# Nanobody variants against thiamin biosynthesis protein S

A tyrosine on a strand near the N terminus marked this site on thiamin biosynthesis protein S from Florideophyceae, offering both a ring to pack against and a hydroxyl for hydrogen bonds. The starting nanobody met it with CDR1 and CDR2, while CDR3 paired backbone to backbone with another strand. All structures and binding outcomes here were computed, not measured.

Target sequence: MTDQYLVIQINGKPFCCESSMSIEELLSYLNISIELNLIEYNREILSSSQLHHTFIKSNDQLEIITVVGGG

Starting nanobody: QVQLQESGGGLVQPGSSLRLSCAASGFTFSNSIMHWVRQAPGKGPEWVSSISSSGGTANYATSVKGRFSISRDNPSKTLYLQMNSLRPEDSAVYYCARDDEGMFLEELINDKYRGQGTQVTVSS

The two are predicted to dock like this:
């Protein structure tokens, strides 16, 4: 625990935190609504049920894609 | 009061090496993850490297991996960046920064997280 830190990419920008958290916890921390966003984690779209048990790892890539109305 | 003081920058030719230092005070340095961030004129901030609180784990941006080496000396509260094989695109103001956990690294350019910076200019 004392030397754990992670650097991940969120929408192509490096984000650093000291401990692993679930995707759900990360989105809550960033104040991101799962109702308005699609979550692509390491090139795989995650379902709502997967957010709770999928945990970030160093060098992960997360894309948060806002879905507001169709065109 | 948190203080960070970067030094060691200068004007050098391509292929040269420089070693940057950052003296830290006002916080428990050995408990903090430390970073180097740089900013060139007219560009947004760019993360360069990070090092864990013990110094056991380091990460680098792809653009500098293999050329730059981050290190720290916890007893002296000093962070270092060894920059080898410098290129003109490495020219920037380099900042050391401590992190408040759970943040985007581009936010470290905010002066509450970083020092005043040291200029590195690589020019023929």
């Amino acid at each position: 625990m004392t030397d754990q830190y992670l650097v991940i990419q969120i929408n192509g920008k490096p984000f650093c935190c000291e401990s692993s958290m679930s995707i759900e916890e990360l989105l809550s921390y960033l104040n991101i609504s799962i109702e308005l966003n699609l979550i692509e984690y390491n090139r795989e779209i995650l379902s709502s049920s997967q957010l709770h048990h999928t945990f970030i790892k160093s060098n992960d890539q997360l894309e948060i894609i806002t879905v507001v109305g169709g065109g | 009061q948190v203080q960070l003081q970067e030094s060691g920058g200068g004007l050098v030719q391509p292929g040269s090496s420089l070693r940057l230092s950052c003296a830290a005070s006002g916080f428990t340095f050995s408990n903090s993850i430390m970073h180097w961030v740089r900013q060139a004129p007219g560009k947004g901030p760019e993360w360069v490297s990070s090092i864990s609180s013990s110094g056991g784990t380091a990460n680098y941006a792809t653009s500098v991996k293999g050329r730059f080496s981050i290190s720290r000396d916890n007893p002296s509260k000093t962070l270092y960046l060894q920059m080898n094989s410098l290129r003109p695109e490495d020219s920037a103001v380099y900042y050391c920064a401590r992190d408040d956990e759970g943040m985007f690294l581009e936010e470290l350019i905010n002066d509450k997280y970083r020092g005043q910076g040291t200029q590195v200019t690589v020019s023929s």

Residues are numbered sequentially along each chain, not by an antibody scheme. Each edit was made on the best design so far and compared with it.

Round 1. Glu101→Arg reversed a charge in CDR3, where the glutamate lay against the target's equally negative Glu18. Predicted affinity was essentially unchanged, and the edit was not kept. The arginine rested on target Tyr29 instead, so removing the apparent repulsion seemed to bring no net benefit.

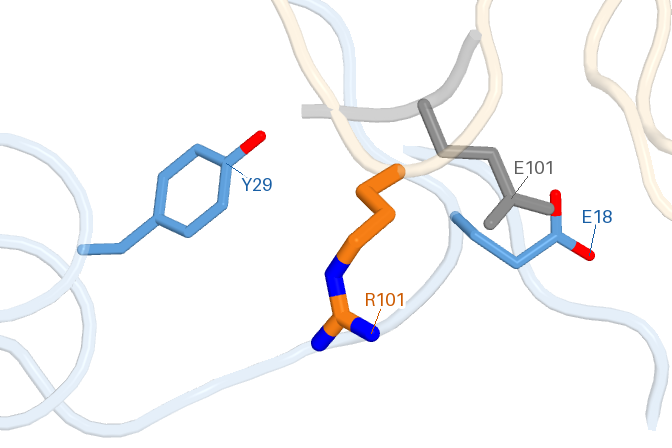
Glu101→Arg near target Glu18 and Tyr29, with the old side chain gray, the new one orange and target residues blue. In every panel, a dashed line is a polar contact in that particular model; a bond that most other predictions lack is treated as absent in the text.

Round 2. Asn59→Val replaced a CDR2 amide that hydrogen-bonded to target Tyr5. The variant scored far below the starting design and could not be placed reliably on the target. Valine's side chain cannot form hydrogen bonds, which may explain the loss.

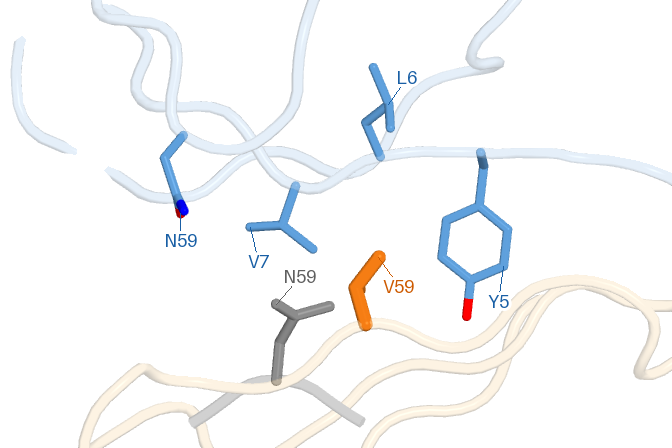
Binder Asn59→Val beside the target's Tyr5, Val7 and Asn59.

Round 3. Ile51→Phe enlarged a CDR2 residue that only grazed target Tyr5. Predicted affinity decreased sharply, and the binding geometry became uncertain. So slight a contact did not explain this; the ring may have disturbed the nanobody's own packing beneath the loop.

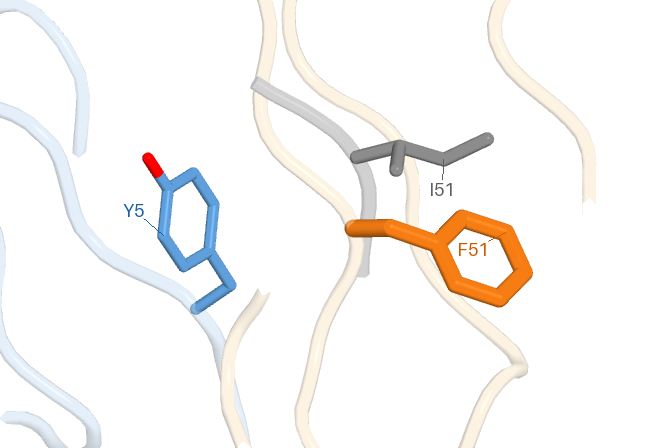
Ile51→Phe shown with target Tyr5.

Round 4. Glu106→Trp exchanged a CDR3 glutamate that lay along target Lys13 and formed a salt bridge with it. This design scored far below the start, with no dependable model of the complex. Losing the charge pair, adding a bulky indole, or both could have been responsible.

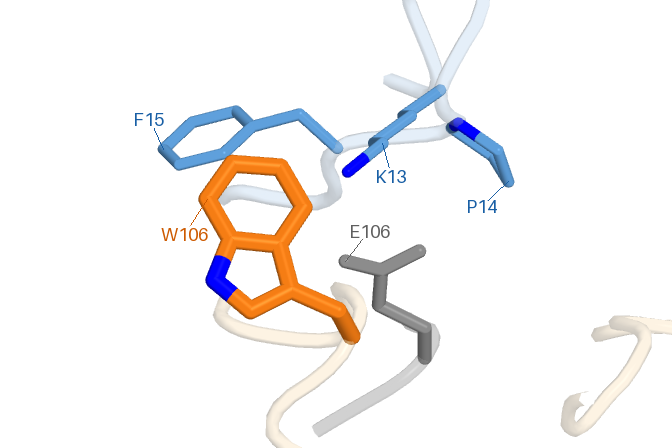
Glu106→Trp laid onto the earlier design's pose, with target Lys13, Pro14 and Phe15.

Round 5. Ile33→Arg put a long, charged side chain in CDR1, where isoleucine touched target Tyr5, Cys16 and Glu18. A large decrease in predicted affinity followed, and no clear binding mode emerged. Although Glu18 offered an opposite charge, the space was probably too tight for arginine.

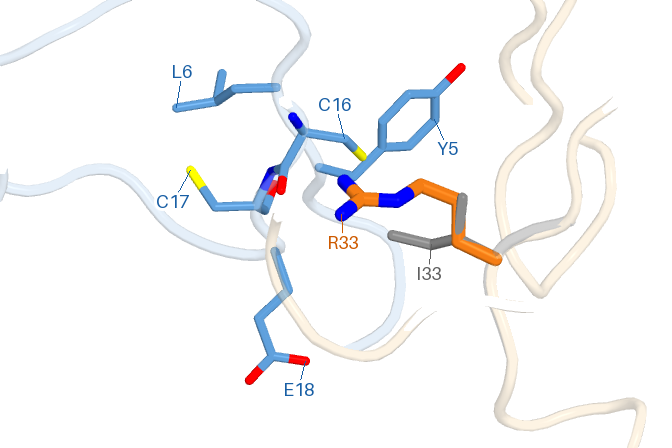
Ile33→Arg superimposed on the earlier pose, near target Tyr5, Cys16 and Glu18.

Round 6. Phe104→Leu removed a CDR3 ring seated among target Ile10, Lys13, Phe15 and Leu30. Predicted affinity decreased steeply, leaving the nanobody's placement unresolved. Leucine was still hydrophobic but likely lacked the broad, flat surface that suited this patch.

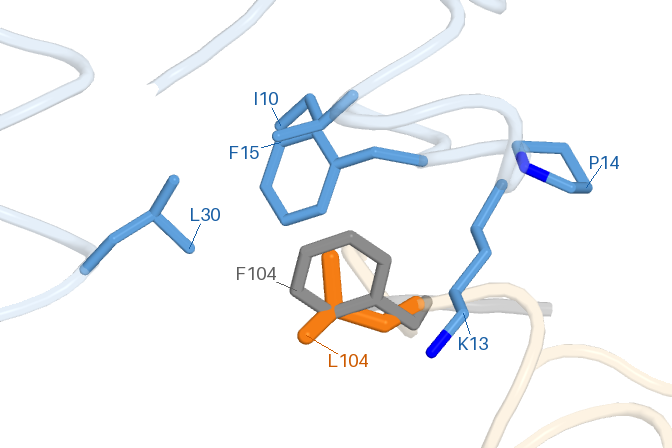
Phe104→Leu among target Ile10, Lys13, Phe15 and Leu30.

Round 7. Met103→Phe altered a CDR3 residue whose backbone hydrogen-bonded to that of target Cys16. The variant scored below the starting design and gave no trustworthy pose. Phenylalanine can make the same backbone bond, so the contacts left the cause open.

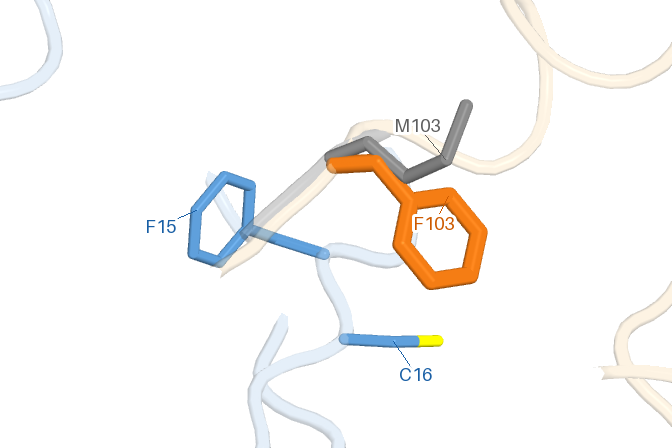
Met103→Phe next to target Phe15 and Cys16.

Round 8. Leu105→Ile moved the branch point of a CDR3 residue that covered target Pro14 and Cys16 and shared a backbone hydrogen bond with Pro14. The two designs scored about level, and leucine stayed. Isoleucine preserved those contacts and reached target Val7, while binder Asp99 settled against Cys16. Either aliphatic shape apparently served.

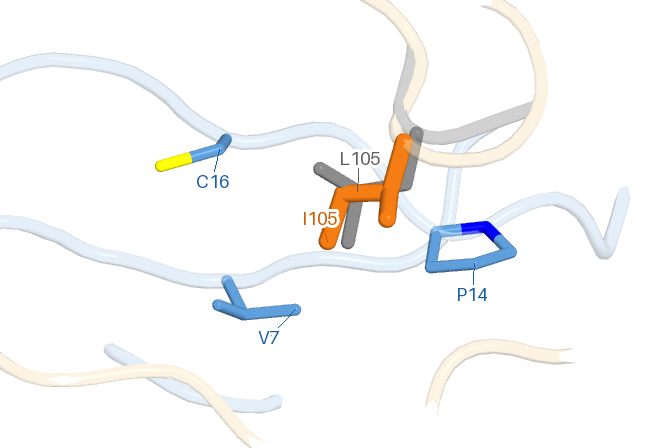
Leu105→Ile with target Val7, Pro14 and Cys16.

Round 9. Leu105→Pro placed a cyclic residue at the same position, over target Pro14 and Cys16. Predicted affinity decreased greatly, and the complex could not be modelled with confidence. Unlike leucine and isoleucine, proline has no backbone NH, so it probably broke the pairing with the target strand.

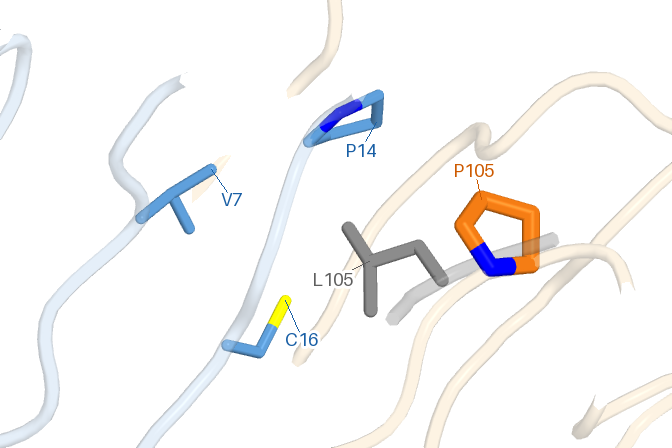
Leu105→Pro beside target Val7, Pro14 and Cys16.

Round 10. Ser52→Thr added a methyl group to a CDR2 serine that hydrogen-bonded to target Asp3 and touched Tyr5. The result scored far below the start, without a reliable bound arrangement. Since the hydroxyl remained, crowding or a changed loop conformation seemed the likely cause.

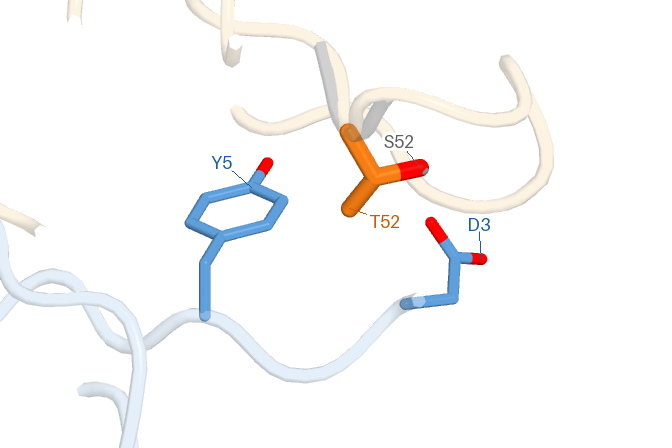
Ser52→Thr overlaid on the earlier pose, with target Asp3 and Tyr5.

Round 11. Asn59→Phe set an aromatic ring where the binder's asparagine hydrogen-bonded to target Tyr5. Predicted affinity decreased by a wide margin, and the new contacts could not be assigned. Together with the valine result, this suggested a need for a polar group that neither small nor large hydrophobes met.

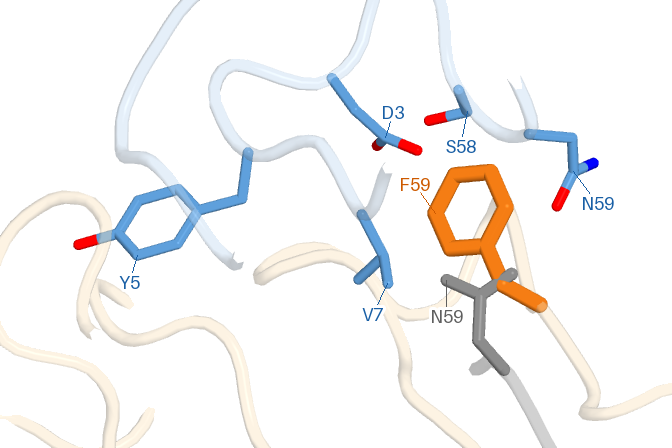
Binder Asn59→Phe near the target's Tyr5, Val7, Ser58 and Asn59.

Round 12. Ile33→Val trimmed one carbon from the CDR1 residue contacting target Tyr5, Cys16 and Glu18. Predicted affinity increased, making this the best design so far. Valine retained only the contact with Tyr5. As with the arginine result, the likely explanation was limited room, with a smaller side chain letting the surrounding loops seat more easily.

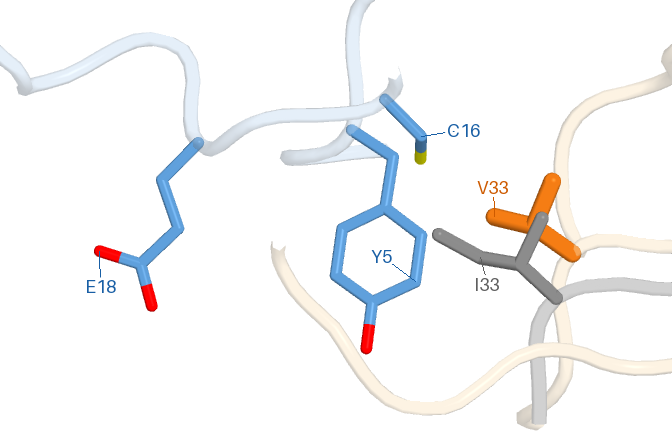
Ile33→Val with target Tyr5, Cys16 and Glu18.

Round 13. Phe104→Met, made with Val33 in place, substituted a flexible chain for the ring that now lay against target Ile10, Lys13 and Phe15. It scored far below the best design so far and had no well-defined placement. Methionine's reach apparently could not make up for a rigid aromatic face.

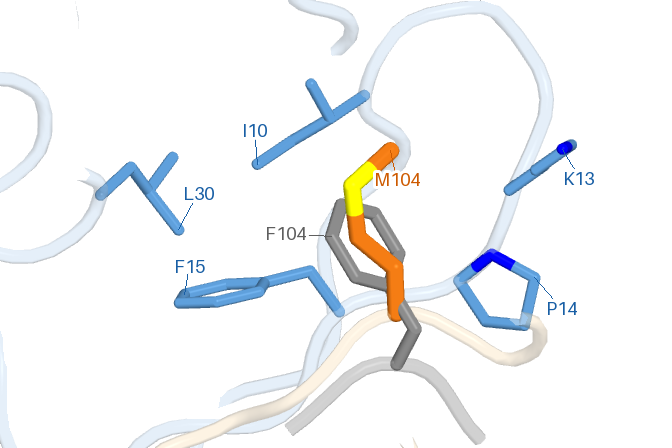
Phe104→Met amid target Ile10, Lys13, Phe15 and Leu30.

Round 14. Glu101→Arg was repeated on the Val33 design, where the glutamate still sat against target Glu18. Predicted affinity decreased sharply. Arg101 made a backbone-to-backbone hydrogen bond with Glu18, but binder Trp47 lost contact with target Pro14, and binder Leu105 with target Val7. An edit that had been neutral in round 1 was costly here, perhaps because the Val33 design sat differently and could not accommodate it without loosening elsewhere.

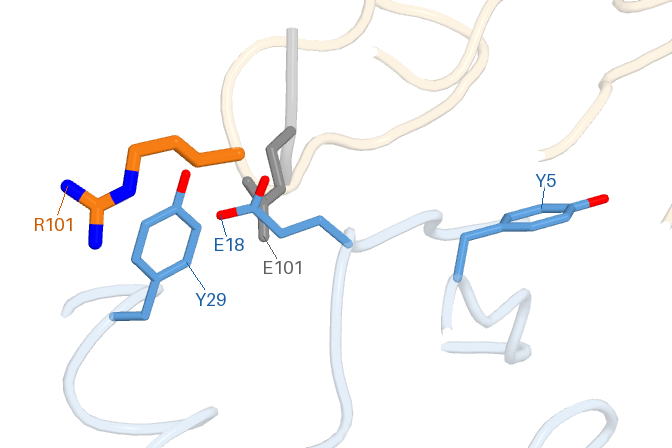
Glu101→Arg with target Tyr5, Glu18 and Tyr29.

Round 15. Phe104→Ile brought a β-branched side chain to the ring's place on target Ile10, Lys13 and Phe15. The variant scored far below the Val33 design, and its pose was uncertain. Leucine, methionine and isoleucine had now fared alike, suggesting that the patch needed phenylalanine's size and shape as well as its hydrophobicity.

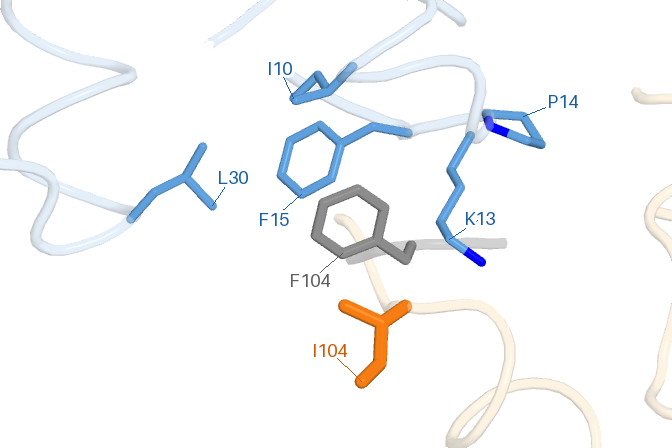
Phe104→Ile laid onto the earlier pose, among target Ile10, Lys13, Phe15 and Leu30.

Round 16. Asp99→Thr removed a charge from a CDR3 residue that just brushed target Cys16. Predicted affinity increased, and the edit was carried forward with Val33. Threonine packed against Cys16, and hydrogen bonds appeared between binder Asn59 and target Asn59 and, through the backbone, between binder Asp100 and target Tyr5. A small neutral residue with a methyl group probably suited the fairly nonpolar cysteine better than a carboxylate did.

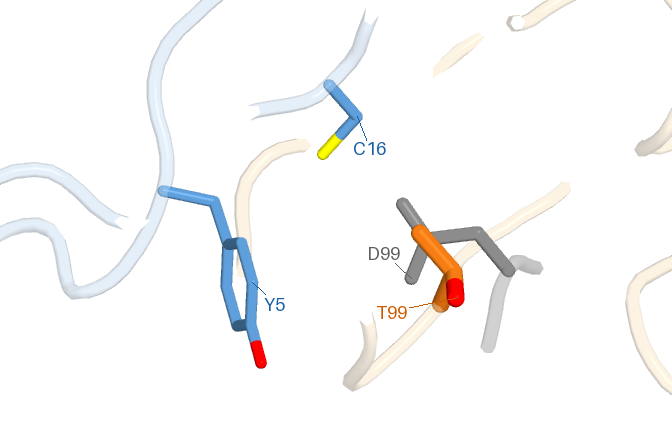
Asp99→Thr beside target Tyr5 and Cys16.

Round 17. Thr99→Trp greatly enlarged the residue that now rested on target Cys16. It scored below the best design so far, so threonine remained. The indole spread over target Val7, Pro14, Phe15 and Cys16, and the nanobody shifted. Binder Trp47 moved from Pro14 to Val7, while binder Tyr60 and Glu101 gained contacts with target Asn59 and Tyr5, respectively. Both hydrogen bonds from round 16 disappeared, so the displacement likely cost more than the extra packing returned.

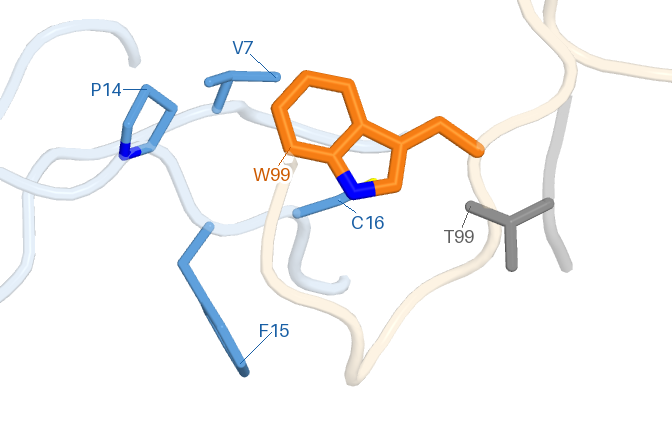
Thr99→Trp with target Val7, Pro14, Phe15 and Cys16.

Round 18. Gly102→Met added a side chain to a CDR3 position whose contact was a backbone hydrogen bond to target Tyr29. Predicted affinity increased, and Met102 joined Val33 and Thr99 in the best design so far. The methionine lay among target Phe15, Cys17, Glu18, Met21 and Tyr29, although binder Ser53 lost a backbone hydrogen bond to target Asp3. The flexible thioether probably filled a largely hydrophobic hollow between strand and helix that glycine had left empty.

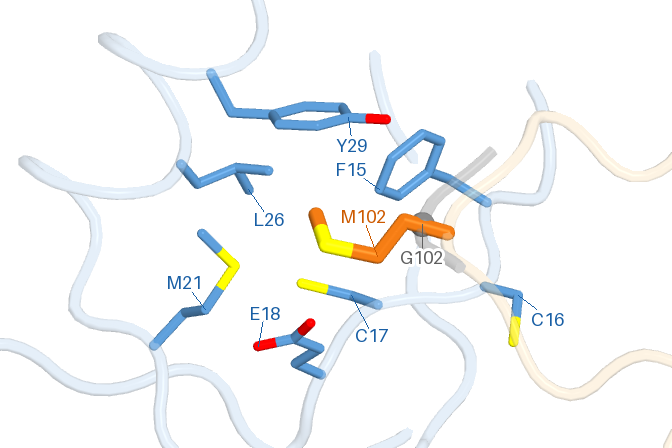
Gly102→Met among target Phe15, Cys17, Glu18, Met21 and Tyr29.

Round 19. Gly56→Arg introduced a positive charge at a CDR2 position with no consistent target contact. Predicted affinity held about steady, and glycine was retained. The arginine only skimmed target Met1 and Asp3, and was presumably too exposed to contribute much.

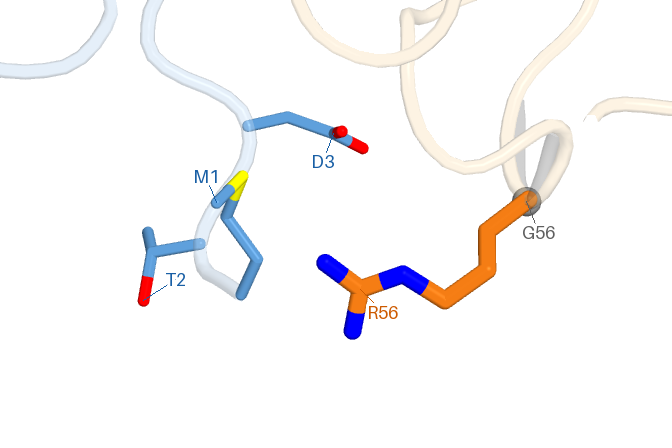
Gly56→Arg near target Met1, Thr2 and Asp3.

The best design overall carried Ile33→Val + Asp99→Thr + Gly102→Met, and its predicted affinity was far above that of the start, with a confidently modelled interface.

Final nanobody: QVQLQESGGGLVQPGSSLRLSCAASGFTFSNSVMHWVRQAPGKGPEWVSSISSSGGTANYATSVKGRFSISRDNPSKTLYLQMNSLRPEDSAVYYCARTDEMMFLEELINDKYRGQGTQVTVSS

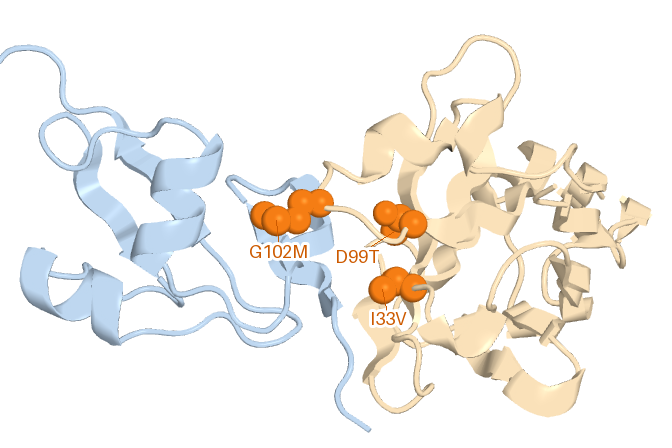
The whole final complex, with the target pale blue, the binder pale orange and the side chains from Ile33→Val + Asp99→Thr + Gly102→Met as orange spheres.

The predictions favored a binder whose CDR3 paired with the target strand, with the backbones of Met103 and Leu105 bonded to target Cys16 and Pro14, and surrounded that pairing with well-fitted side chains. These were methionine at 102 reaching toward target Met21 and Tyr29, phenylalanine at 104 on target Ile10, Lys13 and Phe15, and leucine or isoleucine at 105. A small neutral threonine at 99 covered Cys16, and framework Trp47 lay on Pro14. Around target Tyr5 and Asp3, the favored binder residues were compact: valine at 33 against the ring, and serines at 52 to 54 bonding to the carboxylate. Binder position 59 did best as a polar asparagine, which finally bonded to target Ser58 and Asn59.

The predictions disfavored the bulkier residues tried at binder positions 33, 51, 52 and 103, tryptophan at 99, hydrophobes at 59, nonaromatic residues at 104 and proline at 105. Arginine at 101 was neutral at best, and tryptophan at 106 was costly in the starting design, although Glu106 was not among the final contacts. Added bulk paid off only at 102, where the target appeared to have hydrophobic room to receive it.